# Redesigning a minibinder for a DUF2703 protein

The target is a DUF2703 domain-containing protein from Desulfobacca acetoxidans.

Target sequence: MKQVKTIKITWERLVDDKGETCDRCRDTEIELDKAVRFLEKSLAPGGVHFSVEKRGLNFAEFSQDPSRSNRLWIDGRPLEKWVRAEVGQSPCWGPCQGAECRTLEVNGTIHETIPAELIIKAGLLAVQRQVKKLSGKHP

Starting minibinder: LLEVFLRAYGLRAQVKASLDDGYVDVYIYDANGDEVVRVRFSAREFLEDTDEVDIELMLEIFRYLERQQ

Folding the sequences together gives this model.
């Protein structure tokens, strides 16, 4: 019997009044789309699917907390918690106007763009957690 | 999940234990029988951290597929 499970991925980033983002967010969207395609193809035969919500921040929201931009949640948990990354900051340009924008540090490597591999890893970890919950084993 | 994943990409896995060094090698082959991924795990990782092994294998296959594009 097929088990249908949908894992929600939410991505939030600064979007200006023209609908544009900075380079690192643009590149992250490419990586996110790539990761979701891989995850969907890999796991759909097993009844696991992914839904993606891309949310925009306006400049007022961004100015209050620039670290909210380029943030990912998978199954309600921040990406950095899934992959044990440290959140940092670095200057970014374009719509961000030199603000200190979010970075992720993993194993000594600082990522301004979130690479597809990290998103895939987090997605797989989220699936494993859901499978364990559904089986009822080792609660 | 690894089995579902391998089937989705037409891949097959073979596991080979190295008794002398306490390692397990996992080989991934395509439909033509060509080796496309090889990953070594310690025997402890392979036997005790099965979920992590599966994830690492899936990530290595992702890296391989990226090189093909």

All structures and binding effects here come from computation, with none measured in the lab.

## 1. Y9F and D54N

With Y9F and D54N, the binder's predicted grip neither tightens nor loosens, so the starting design remains the running best. Binder Y9, on helix 1, lies against target F38, K41 and S42 and hydrogen-bonds to S42. Phenylalanine keeps those neighbors but has no hydroxyl for the bond, which may therefore be dispensable. On binder helix 3, residue 54 only grazes target Q128 in either form.

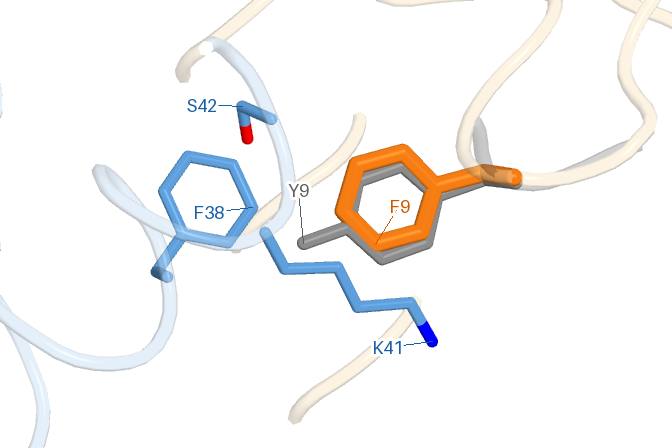
Y9F beside target F38, K41 and S42, with the old side chain gray, the new one orange and target residues blue. Throughout, dashed lines are the polar contacts of just the one model drawn; the text counts only contacts that most of the models share.

## 2. Y9H and M58E

The binder with Y9H and M58E should bind more avidly than the running best, and both replacements carry forward. The smaller histidine still rests against target F38 and K41 and hydrogen-bonds to S42. On helix 3, glutamate meets target L124 as methionine did, presumably through its carbon stem. The contacts reveal no clear source for the gain, and neither replacement can take sole credit.

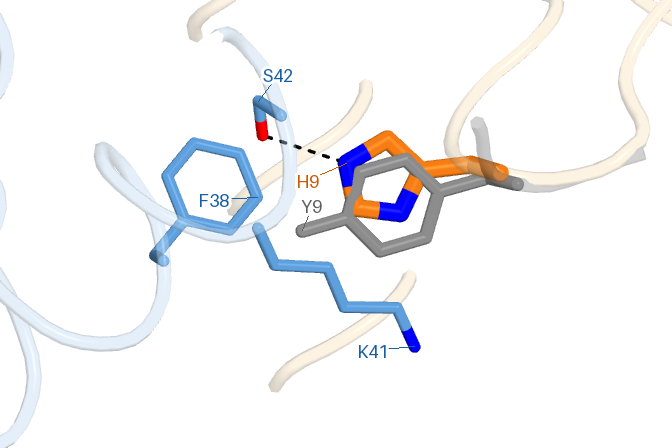
Y9H with target F38, K41 and S42.

## 3. L1M and D51A

Introduced into the running best, L1M and D51A produce a predicted gain in binding, and both stay. At the binder's N-terminus, flexible methionine keeps leucine's contacts with target L43 and V127 and also reaches Q128. On helix 3, alanine gives up aspartate's salt bridge to target K132 and the backbone hydrogen bond to Q128, which it now just brushes. Those polar links appear expendable, though either replacement could be driving the gain.

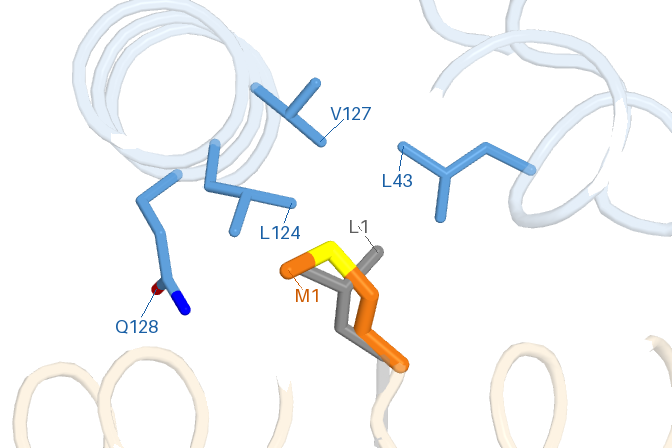
L1M among target L43, L124, V127 and Q128.

## 4. E66D

The modelled grip of the E66D variant is about the same, so glutamate stays. Near the end of binder helix 3, E66 leans on target K34 and forms a salt bridge with it. The shorter aspartate keeps only the bridge, and binder L65 loses touch with target F38. Neither lost contact seems to matter much here.

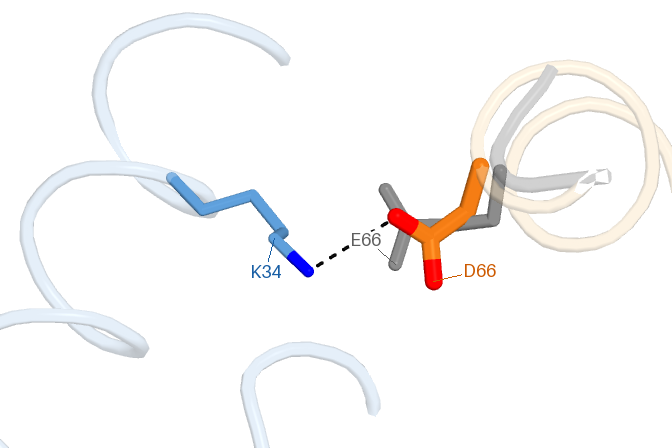
E66D opposite target K34.

## 5. A51K and L59R

The binder with A51K and L59R is expected to bind far less avidly than the running best, and the pair is dropped. Binder A51 sits at the edge of target Q128, while L59, midway along helix 3, nestles against target I120 and K121. The variant has no reliable bound structure. Long, positive side chains may crowd this lysine-bearing target helix or be repelled by it, but their effects cannot be separated.

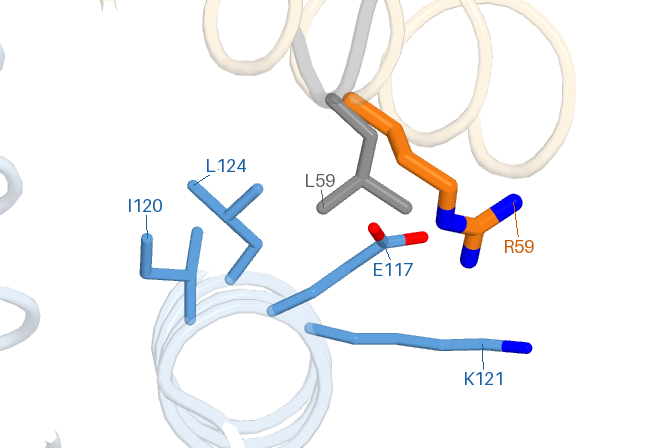
L59R laid onto the earlier design's pose, with target E117, I120, K121 and L124.

## 6. E58W

Introduced into the running best, E58W produces a predicted loss in binding and is set aside. Binder E58 touches target L124, and tryptophan extends further to F38, S42 and L43. Meanwhile, binder A8 loses target S42, L59 shifts from target K121 toward E117, and R63 settles against E117. The bulky ring may unseat its neighbors, canceling the value of its extra reach.

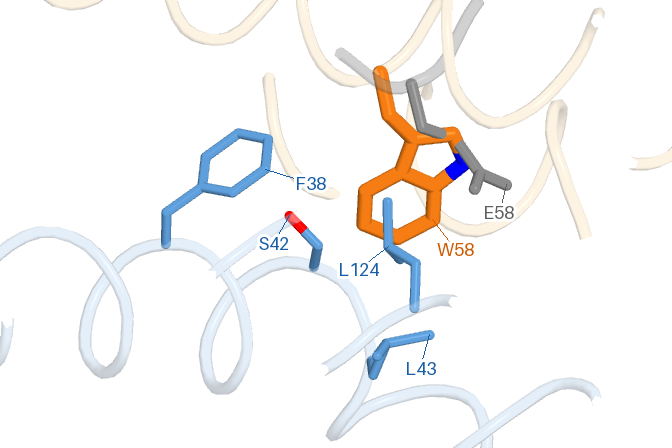
E58W among target F38, S42, L43 and L124.

## 7. A51L and L59Y

With A51L and L59Y, the predicted grip loosens sharply, and neither is kept. Both enlarge the binder's helix 3 side chains, one beside target Q128 and the other against I120 and K121. Again, no trustworthy complex emerges. Since these replacements add no charge, size or shape looks like a more general problem than repulsion.

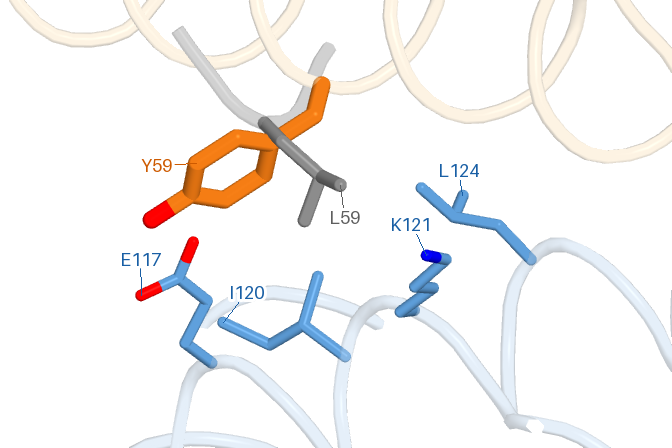
L59Y with target E117, I120, K121 and L124.

## 8. E66Q

The binder with E66Q should bind about as avidly as the running best, which stands. Neutral glutamine cannot form the salt bridge to target K34 and only skims that lysine. The bridge seems to be worth little, as is common for charge pairs exposed to water.

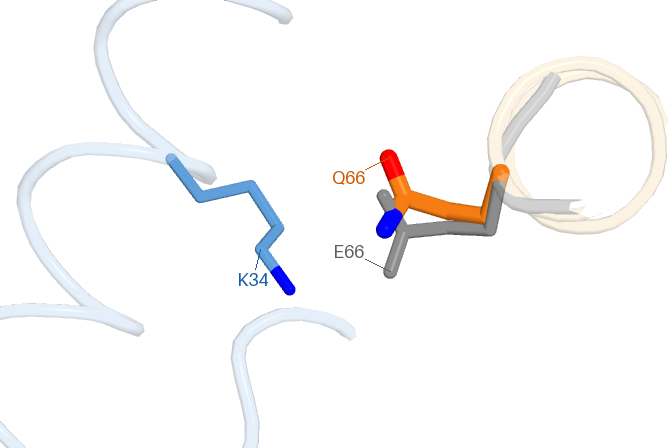
E66Q opposite target K34.

## 9. L59F

Introduced alone into the running best, L59F produces a large predicted loss and is discarded. The fit of binder L59 against target I120 and K121 gives way to a complex that cannot be modelled with confidence. Phenylalanine is hydrophobic too, so the site probably needs leucine's compact shape. The larger residues at 59 could likewise explain steps 5 and 7, leaving the replacements at 51 unjudged.

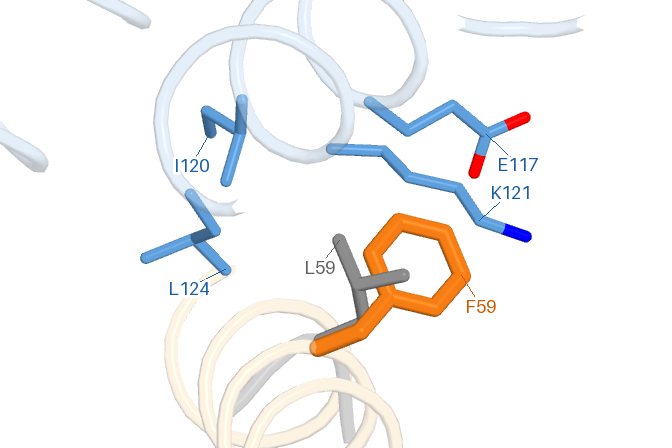
L59F with target E117, I120, K121 and L124.

## 10. R63Y and Q69E

With R63Y and Q69E, the computed grip loosens, so neither carries forward. On binder helix 3, tyrosine trades arginine's salt bridge with target E117 for simple contact. Binder L59 also picks up E117, while F62 loses it. The terminal residue 69 has no lasting contact in either form, making the lost bridge the likelier cause, though it is not tested alone.

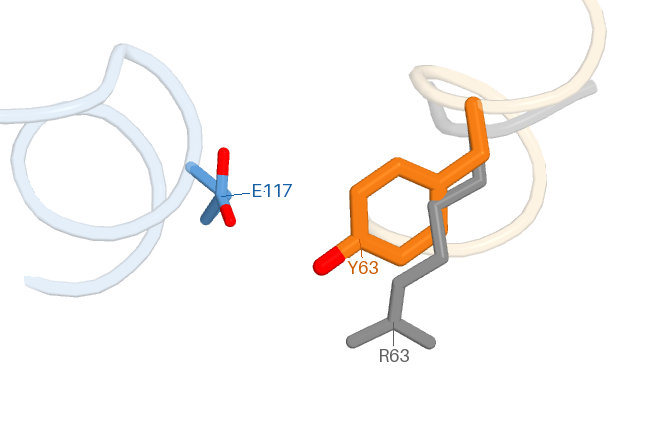
R63Y beside target E117.

## 11. I55V

The binder with I55V should bind more avidly, and it becomes the running best. On helix 3, isoleucine touches target L124, L125 and Q128. Valine, one carbon smaller, holds just the leucines. Binder F62 also loses target K34 and A116, and binder L65 loses target F38. A smaller hydrophobic residue may let the helix sit more comfortably, but the thinner contacts do not themselves explain the gain.

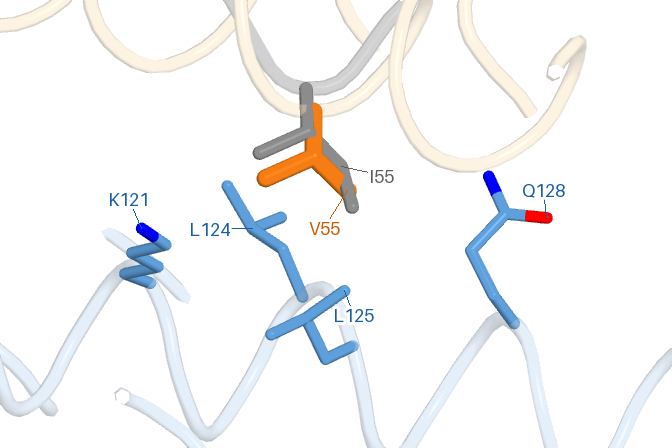
I55V among target K121, L124, L125 and Q128.

## 12. F62Y

Introduced into the running best, F62Y produces a predicted gain and is retained. Both rings reach from binder helix 3 to target F38, E117 and I120, spanning two target helices, and binder L65 now regains F38. Tyrosine's hydroxyl may suit this partly polar site, although no new hydrogen bond appears.

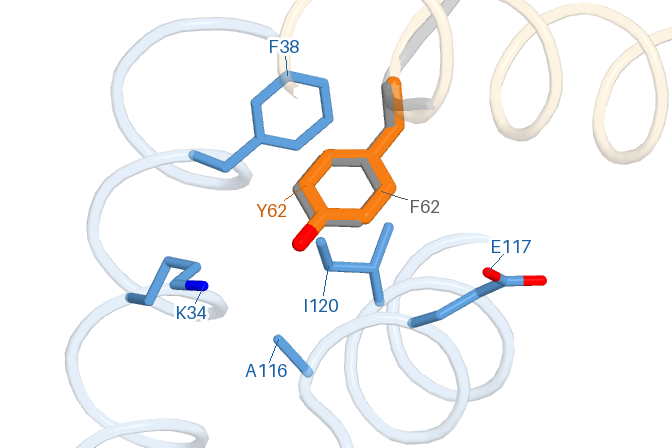
F62Y among target K34, F38, A116, E117 and I120.

## 13. E45Y

The predicted grip of the E45Y variant is essentially unchanged, and it is not adopted. This position on binder helix 2 makes no sustained contact with the target as glutamate or tyrosine. Binder F5 picks up target L124, to no evident benefit.

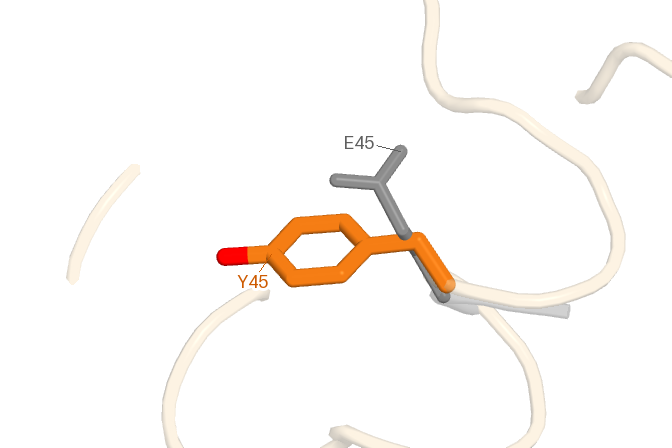
E45Y, with no target residue near enough to draw.

## 14. V55D and E58K

The binder with V55D and E58K is expected to bind far less avidly, and both are dropped. Binder V55 had covered target L124 and L125, with E58 also against L124, but the variant has no dependable bound structure. Aspartate would press a charge onto hydrophobic surface, and lysine reverses a charge near target K121. Either could be responsible.

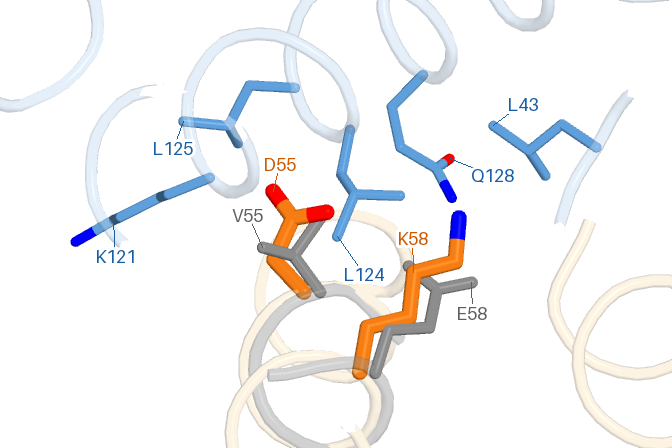
V55D and E58K laid onto the earlier design's pose, with target L43, K121, L124, L125 and Q128.

## 15. F5I and L65I

Introduced together, F5I and L65I produce a predicted loss, so the running best stands. Binder F5 on helix 1 and L65 on helix 3 both touch target F38, and neither isoleucine does. I5 keeps target S42 and adds L43, while I65 leaves the interface. Binder M1 gains target L124, V127 and Q128, but V4 loses target P45 and G46, and A51 loses Q128. Uncovering F38 is a plausible cause that cannot be pinned on one replacement.

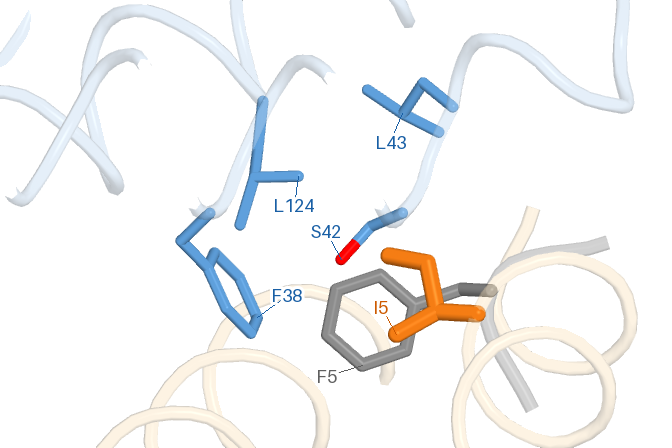
F5I among target F38, S42, L43 and L124.

## 16. I28V

The modelled grip of the I28V variant holds level, and isoleucine stays. The position lies on binder strand 2, off the interface before and after. Binder F5 again reaches target L124 without changing the outcome.

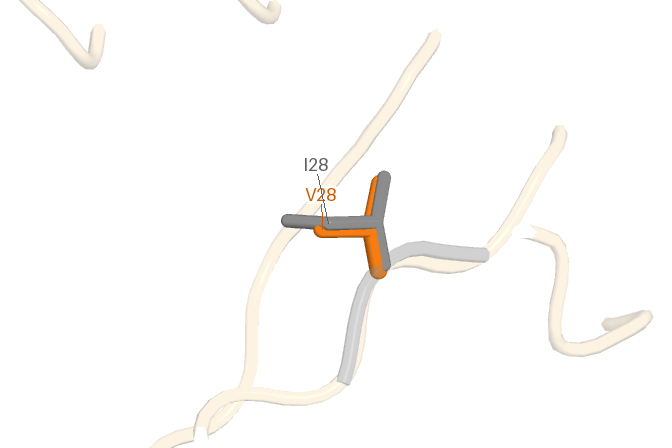
I28V, with no target residue close enough to show.

## 17. Q14E and E66Q

The binder with Q14E and E66Q should bind about as avidly as the running best, so neither is kept. Residue 14, on binder strand 1, does not engage the target in either form. Q66 gives up the salt bridge to target K34 for a glancing contact, echoing step 8, and binder F5 adds target L124.

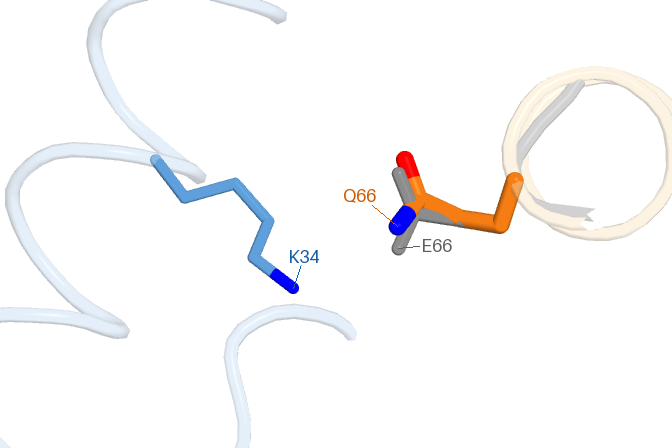
E66Q near target K34.

## 18. V53A

Introduced into the running best, V53A produces no net change in predicted binding and is left out. Although it belongs to binder helix 3, neither valine nor alanine stays in contact with the target, which probably explains the indifference.

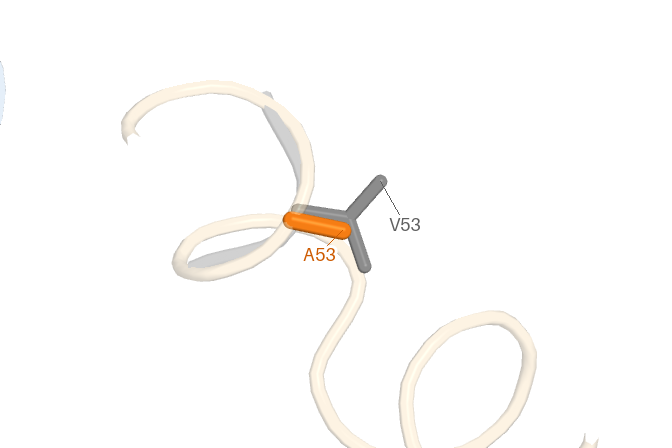
V53A, with no target residue in drawing range.

## 19. A17P

The predicted grip of the A17P variant neither tightens nor loosens, and alanine remains. Proline can disrupt a strand, but this position on binder strand 1 is outside the interface either way. Binder F5 once more gains target L124 with no apparent payoff.

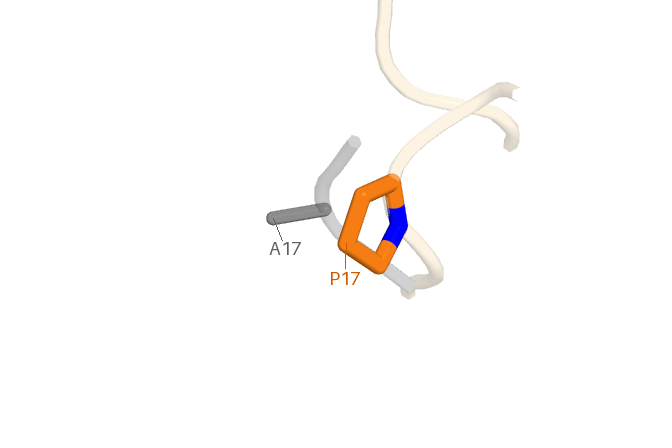
A17P, with no target residue near enough to appear.

## The best design and what the target wants

The best design, reached in step 12, carries L1M, Y9H, D51A, I55V, M58E and F62Y. It is predicted to bind far better than the start, with a confidently modelled interface.

Final sequence: MLEVFLRAHGLRAQVKASLDDGYVDVYIYDANGDEVVRVRFSAREFLEDTAEVDVELELEIYRYLERQQ

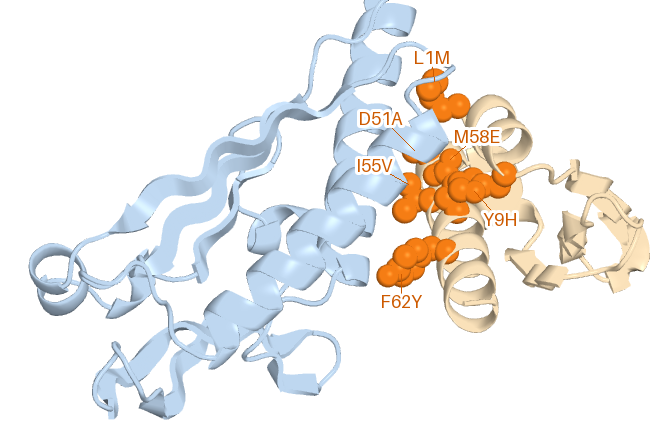
The whole final complex, with the target pale blue, the binder pale orange and side chains that differ from the start as orange spheres.

The predictions favor a snug fit of binder helices 1 and 3 against two target helices. On binder helix 3, they favor small, hydrophobic valine at 55 against target L124 and L125, leucine at 59 beside K121, and tyrosine at 62 across F38, E117 and I120. Binder R63 seems worth keeping for its salt bridge to target E117, whereas the bridge from E66 to target K34 looks optional.

On binder helix 1, F5 and H9 cover target F38, helped by L65 from helix 3. Binder H9 hydrogen-bonds to target S42, small A8 sits against that serine, and V4 meets the target's P45 and G46 loop. H9 with E58, and M1 with A51, are supported only as pairs.

The predictions argue against larger residues at binder position 59 and tryptophan at 58. They also disfavor V55D with E58K, F5I with L65I, and R63Y with Q69E. Replacements tried only away from the interface make little difference, and at the interface, fit appears to matter more than added contact.